# Mutations in a minibinder against a bacterial lysozyme

The target is a bacterial lysozyme: MDFSAKGQDLLKQIESLRLKPYNDQTGQDISSWVRGATIGYGHLILQNEWDVYKNGITKAQAEQLFADDSVPYVNGVNGGLKVEVQQHQFDAMVILTYNIGVPNFLSSSALKLINDPNAQTNYSSLESAWKAWNRSQGRVTQGLINRRNAEWKIYSQGIYETW

The starting binder is: MYILELYDDEERRWKEVSLDELYSIGESDQYAPEVYFDSDGDIVGAEFYFRASLDPFYRLRRV

Structure prediction before any mutation:
Amino acid sequence: MDFSAKGQDLLKQIESLRLKPYNDQTGQDISSWVRGATIGYGHLILQNEWDVYKNGITKAQAEQLFADDSVPYVNGVNGGLKVEVQQHQFDAMVILTYNIGVPNFLSSSALKLINDPNAQTNYSSLESAWKAWNRSQGRVTQGLINRRNAEWKIYSQGIYETW
Amino acid sequence: MYILELYDDEERRWKEVSLDELYSIGESDQYAPEVYFDSDGDIVGAEFYFRASLDPFYRLRRV
Repeated sequence: MDFSAKGQDLLKQIESLRLKPYNDQTGQDISSWVRGATIGYGHLILQNEWDVYKNGITKAQAEQLFADDSVPYVNGVNGGLKVEVQQHQFDAMVILTYNIGVPNFLSSSALKLINDPNAQTNYSSLESAWKAWNRSQGRVTQGLINRRNAEWKIYSQGIYETW
Repeated sequence: MYILELYDDEERRWKEVSLDELYSIGESDQYAPEVYFDSDGDIVGAEFYFRASLDPFYRLRRV
């Protein structure tokens, strides 16, 4: 399946567009590379890519980066699925995977329950398995709670709302 | 000798994974490495951060 335009538009609104390199932790523009250097719609700048991005990018370039960056997550979700799903369910899984990464998605209790509703997991429901991905630095964060809730509305109801 | 671990956020513990995943980490442009060296300049470990995450998703440890 392909990631829908509707899912892409939502994710781009949330990741916010930056045309100049910035430090993701501080939100400040940067003139030299640091770990966490970011540009476009959340594209990580590796140290060896700094010369490519140091002077900024256009919106057209940011759109192309987003399209290219989405491919591994789309491939990851397609590779993990063993059942047919609706487009809004697929989109929700791509958006989740964009945040938690492909290895975590492929090993998740959420994917196990999507592929087999009778799977034995530590969670009483798919919703609880999905919403359990809510920690940063060992703490539950409101930002991740909000994101998981919005993703769950996409998955369960086909409702695409920003968070 | 090195052990590669992935953080299992559901069980809140590090789990050993195949060293072959280092190739996938290296081929991905989505992991930022932090490498640690001993006084002789040999690698003692590394941490790998997914995108701009504040938490490492993978770690490499010398044993």

All structures and outcomes here are a model's predictions, untested by experiment.

## R51Q

The binder's loop residue Arg51 forms a salt bridge with the target's Glu15, hydrogen-bonds to its Gly42 backbone and rests against its Tyr98. If the R51Q mutant were built, would it bind better than the starting design?

Probably not; it is predicted to fall far short, and the start remains the current lead. The mutant cannot be placed reliably on the target. Glutamine is shorter and uncharged, so losing the salt bridge is a likely cause.

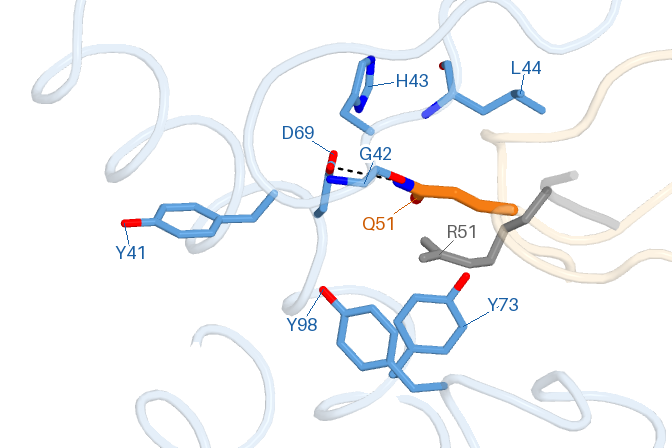
R51Q, with the old side chain in gray, the new one in orange, and target residues including Gly42, Asp69 and Tyr98 in blue. Here and below, any dashes link polar atoms that lie close in one sampled model; the text counts only contacts that most of the models share.

## F50Q and D55T

Phe50, on the binder's fourth strand, lies against the target's Tyr73, Ile100 and Gly101, while loop residue Asp55 hydrogen-bonds to the backbone of target Gln137. Do F50Q and D55T improve affinity?

No, predicted affinity drops sharply, and no dependable bound structure emerges. A polar amide may suit the greasy patch poorly, though the threonine could also be responsible.

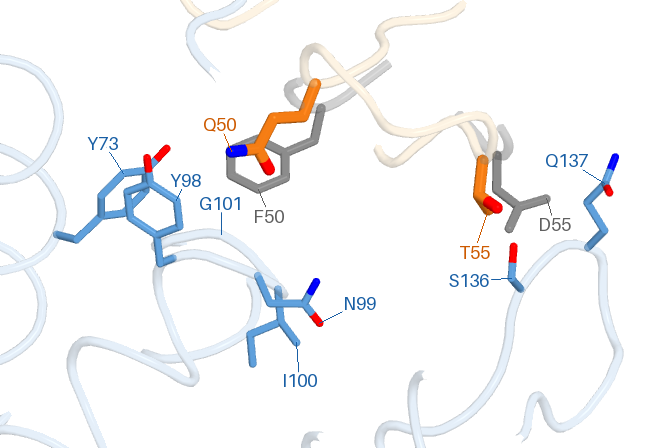
F50Q and D55T laid onto the lead's pose, near target Tyr73, Ile100 and Gln137.

## A32I and F50Y

Ala32, on the binder's third strand, grazes target Arg35 and Leu44, and binder Phe50 sits by target Tyr73 and Ile100. Does A32I with F50Y raise, lower or preserve binding?

It lowers predicted binding greatly, leaving the new contacts uncertain. Both side chains grow, so crowding at either site is plausible.

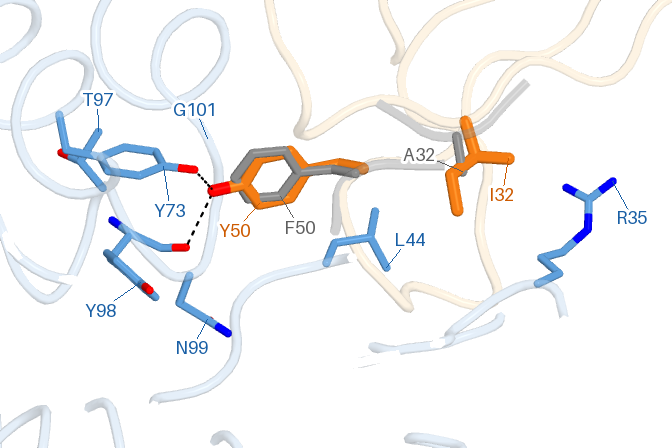
A32I and F50Y with target Arg35, Leu44, Tyr73 and Tyr98.

## D9R and F50Y

The binder's loop residue Asp9 leans on target Trp133, and its Phe50 meets the patch around target Ile100. Does D9R with F50Y push affinity up or down?

Far down, the model predicts, with no clear way for the mutant to dock. F50Y is shared with the previous mutant, which casts suspicion on the added hydroxyl without clearing the charge reversal.

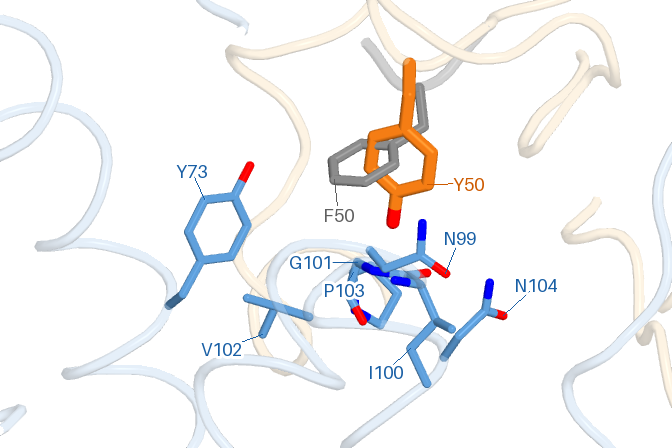
F50Y laid onto the lead's pose, beside target Tyr73, Ile100 and Gly101.

## F57Q

Phe57, on the binder's fifth strand, presses against target Ile100. Would an F57Q mutant beat the current lead?

Most likely, yes: predicted binding improves, and F57Q is carried forward. Gln57 hydrogen-bonds to the backbone of target Ile100. Elsewhere, binder Phe50 gains contact with target Tyr98, and binder Asp29 with target Leu46. Even a hydrophobic residue has a polar backbone, and the amide probably profits from a partner that the ring cannot use.

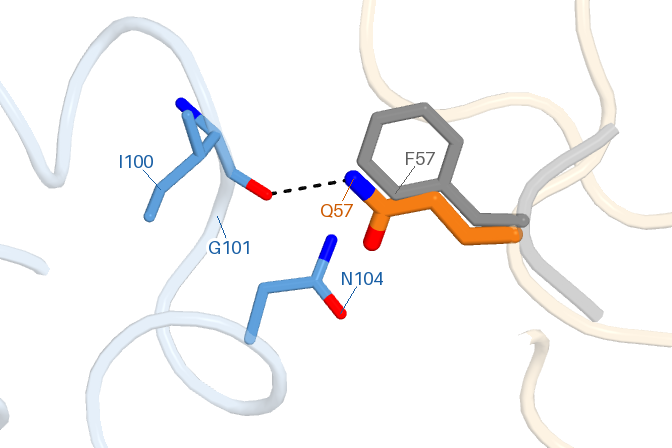
F57Q with target Ile100, Gly101 and Asn104.

## E10F and Y49E

The binder's loop residue Glu10 hydrogen-bonds to the side chain and backbone of target Ser109, amid the target's Ser108, Tyr123 and Trp133. Tyr49, on the binder's fourth strand, lies against target Arg35. Is affinity any better with E10F and Y49E?

No, computed affinity falls steeply, and the bound arrangement is unclear. Phenylalanine cannot make glutamate's hydrogen bonds, and glutamate offers the arginine no aromatic face. Either loss could matter.

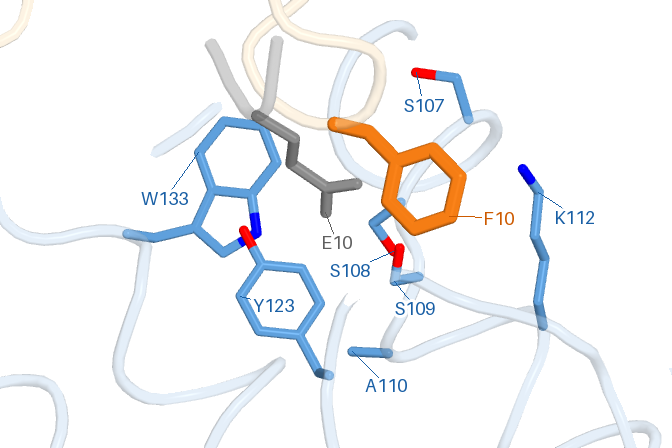
E10F laid onto the lead's pose, among target Ser109, Tyr123 and Trp133.

## D9S and Y49A

Binder Asp9 touches target Trp133, and binder Tyr49 touches target Arg35. Do D9S and Y49A strengthen binding, weaken it or leave it alone?

They are predicted to weaken it severely, and the model finds no convincing fit. Removing the tyrosine ring is a plausible cause, since the previous mutant also lacks it, but neither tests that change alone.

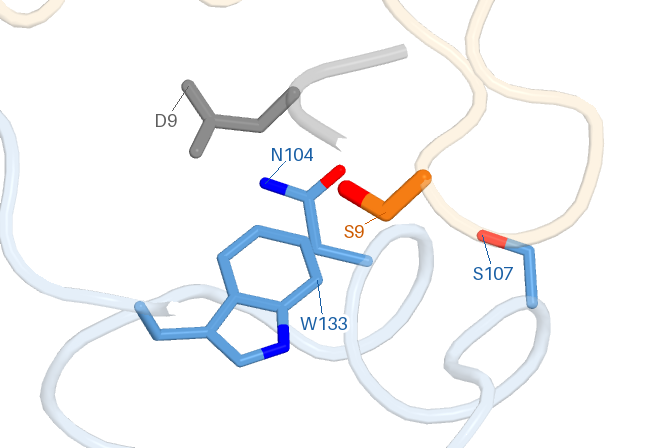
D9S laid onto the lead's pose, near target Asn104, Ser107 and Trp133.

## R51Q and D55G

In the current lead, Arg51 pairs with target Glu15 and hydrogen-bonds to target Gly42 and Tyr98, while Asp55 bonds to the backbone of target Gln137. Which way do R51Q and D55G move affinity?

Down, by a wide predicted margin, with no trustworthy contacts to inspect. R51Q alone is very costly in the starting design and may suffice here. Glycine could also loosen the loop.

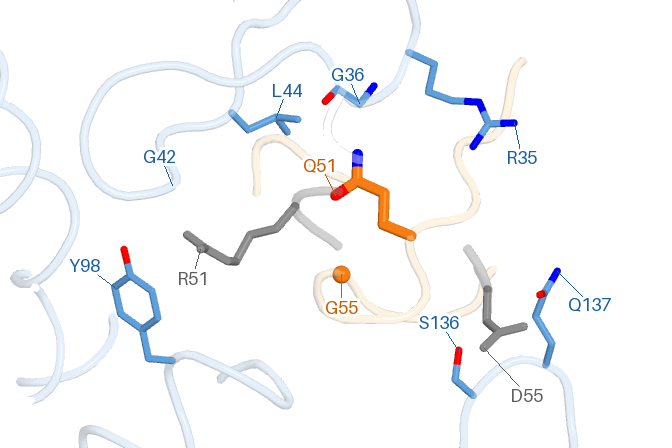
R51Q and D55G laid onto the lead's pose, with target Gly42, Tyr98 and Gln137.

## A52I and D55G

In that same binder loop, Ala52 sits against target Asp24, and Asp55 against target Gln137. Would a mutant carrying A52I and D55G outdo the current lead?

Probably not; it is expected to bind far less well, and its placement is unresolved. Isoleucine may be too bulky for alanine's spot, while glycine gives up a hydrogen-bonding side chain.

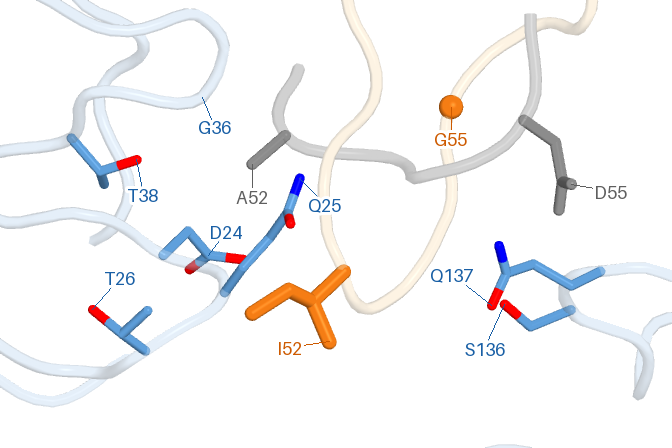
A52I and D55G laid onto the lead's pose, near target Asp24, Gln25 and Gln137.

## A52K and S53W

Binder Ala52 contacts target Asp24, while its loop neighbor Ser53 only brushes target Arg35. Can A52K and S53W improve affinity?

No, modelled affinity drops heavily, and no reliable complex forms in the prediction. Lysine near an aspartate looks attractive, but the loop may lack room for one or both larger side chains.

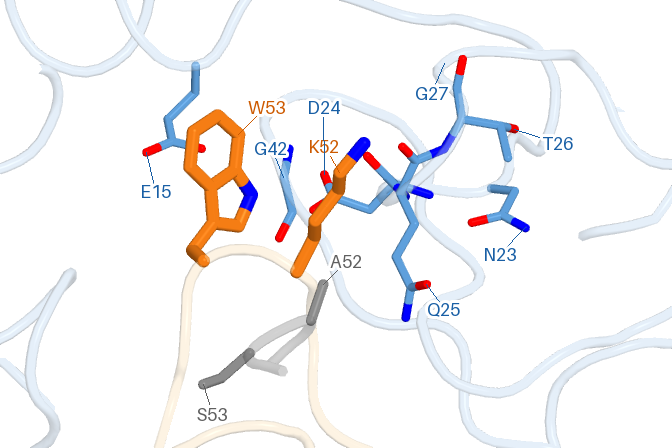
A52K and S53W laid onto the lead's pose, with target Glu15, Asp24 and Gln25.

## F50Y

The current lead's Phe50 nestles against target Tyr73 and the target's stretch from Tyr98 to Gly101. Does F50Y alone raise, lower or preserve binding?

It lowers predicted binding greatly. Tyr50 gains hydrogen bonds to target Tyr73 and the target's Tyr98 backbone. However, binder Arg51 loses its salt bridge to target Glu15, and binder Gln57 its bond to target Ile100. Accommodating the hydroxyl seems to shift the interface, so that the new bonds cost more than they return.

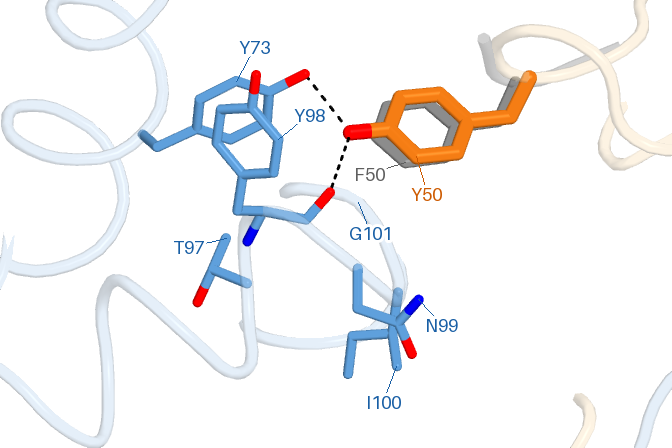
F50Y among target Tyr73, Tyr98, Ile100 and Gly101.

## Y31Q and F50N

Tyr31, on the binder's third strand, skims target Leu44, Leu46 and Pro103, while binder Phe50 fills the site beside target Tyr73. Do Y31Q and F50N send affinity up or down?

A long way down in the prediction, with no settled position on the target. Asparagine probably cannot replace the ring's broad contact, although Y31Q may contribute.

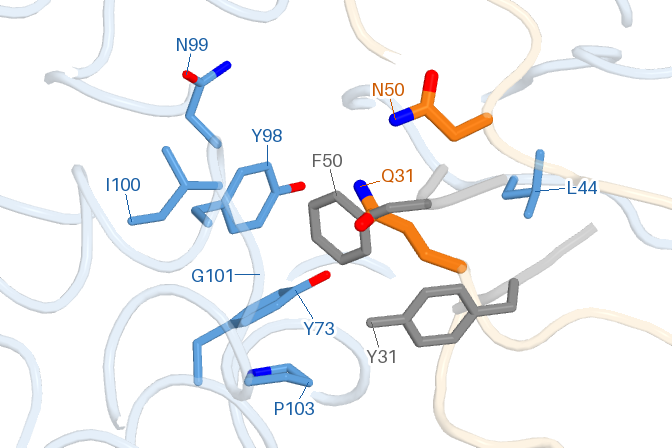
Y31Q and F50N laid onto the lead's pose, near target Leu44, Tyr73, Ile100 and Pro103.

## A32S and L54D

Binder Ala32 now rests on target Arg35, and the binder's loop residue Leu54 on target Gln25 and Gln137. If built, would the mutant with A32S and L54D beat the current lead?

Probably not; they are predicted to be about even, so the lead stays. Ser32 still meets target Arg35, and Asp54 keeps target Gln137 while losing Gln25. Both sites appear to tolerate these polar residues, unless opposite effects cancel.

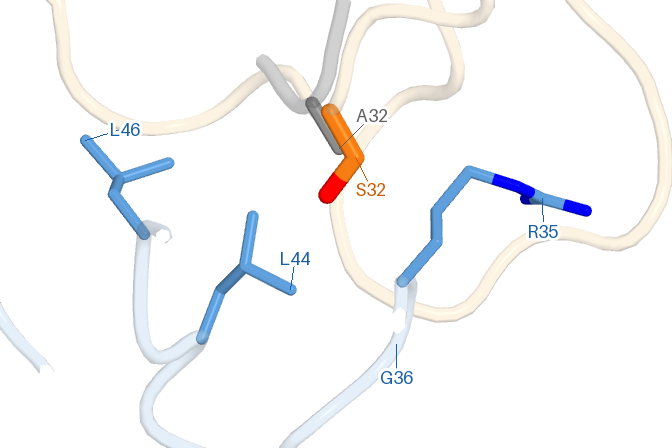
A32S with target Arg35, Gly36, Leu44 and Leu46.

## D9Q and D29G

Binder Asp9 lies on target Trp133. In another binder loop, Asp29 touches target Leu46 and sits near the negatively charged target Glu49. Do D9Q and D29G improve affinity?

Yes, predicted affinity improves, and both mutations join the lead. Gln9 keeps the tryptophan contact, while Gly29 only grazes target Leu44 and Leu46. Relief of charge repulsion is a reasonable explanation, but a neutral residue beside the tryptophan may help too.

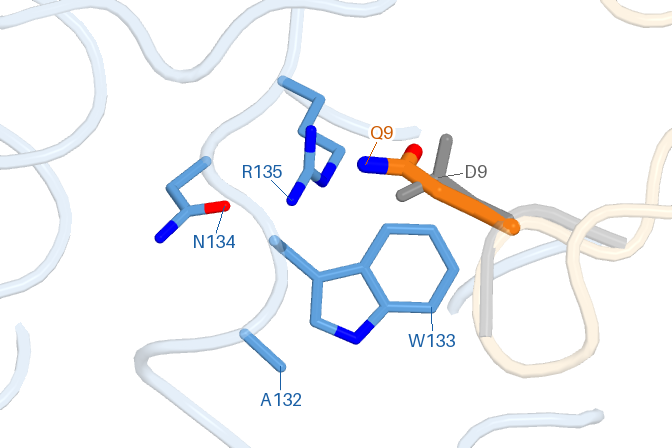
D9Q beside target Trp133 and Arg135.

## L6F and Y58F

The binder's Leu6, on the first strand, and Tyr58, on the fifth, both touch Pro103 in a target helix. Do L6F and Y58F raise binding, lower it or hold it steady?

They raise predicted binding, and both are kept. Phe6 reaches target Asn104 as well as Pro103, and Phe58 stays on the proline. Aromatic rings sit well against proline, so fuller packing may explain the gain, though neither mutation is tested separately.

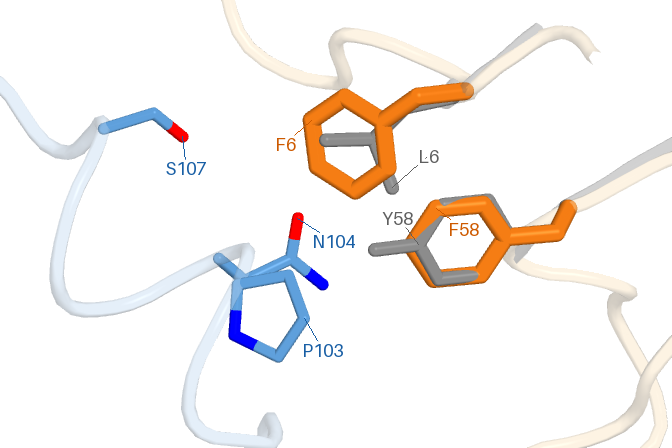
L6F and Y58F with target Pro103, Asn104 and Ser107.

## F6E and L54D

Binder Phe6 covers target Pro103 and Asn104, and binder Leu54 touches target Gln25 and Gln137. Do F6E and L54D push affinity up or down?

Far down, as computed, so neither is kept. Glu6 scarcely reaches the ring's former partners. Asp54 hydrogen-bonds to target Gln25 and still meets Gln137, and binder Asp55 gains contact with target Ser136. Since L54D is tolerated alongside A32S, lost packing at position 6 is the likelier cause.

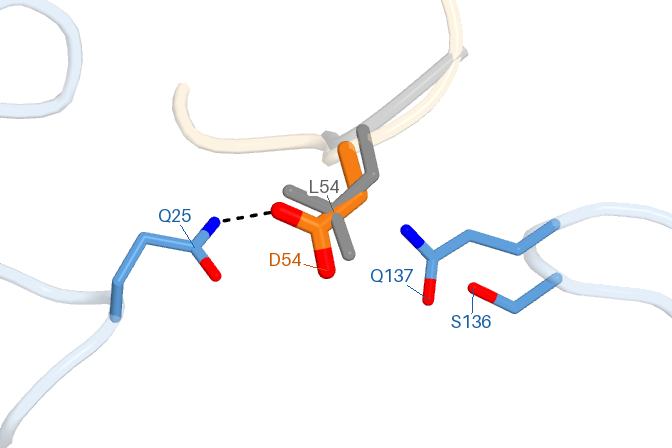
L54D with target Gln25, Ser136 and Gln137.

## What does this target want from a binder?

The best design carries L6F, D9Q, D29G, F57Q and Y58F, and is predicted to bind far better than the start: MYILEFYDQEERRWKEVSLDELYSIGESGQYAPEVYFDSDGDIVGAEFYFRASLDPQFRLRRV

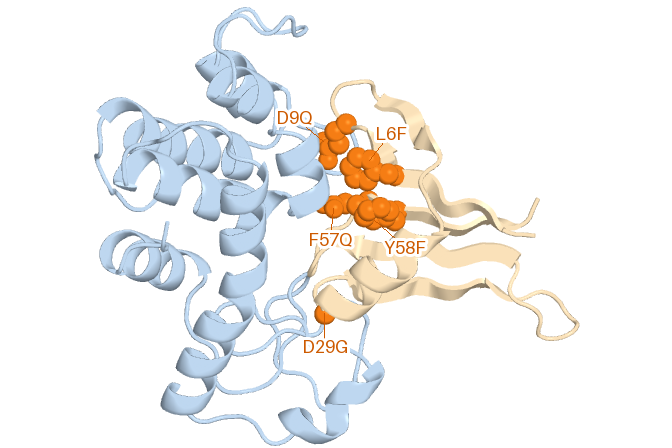
The final complex, with the target pale blue, the binder pale orange and the side chains that differ from the start as orange spheres.

The predictions most clearly favor phenylalanine at binder position 50, against target Tyr73 and Tyr98 through Gly101, and arginine at 51, paired with target Glu15. At 57 they prefer glutamine, which can bond to the target's Ile100 backbone, over phenylalanine.

Evidence from paired mutations is less direct. It favors phenylalanines at binder positions 6 and 58 around target Pro103, glutamine at 9 by target Trp133, and glycine in place of the acid at 29. It also supports keeping the binder's Glu10, Tyr49 and Asp55, which meet target Ser109, Arg35 and Gln137 respectively.

The predictions argue against polar groups at binder position 50, even a single hydroxyl, and against losing the charge at 51. Bulk at 52 and 53 and an acid at 6 also look unfavorable, while positions 32 and 54 appear more forgiving.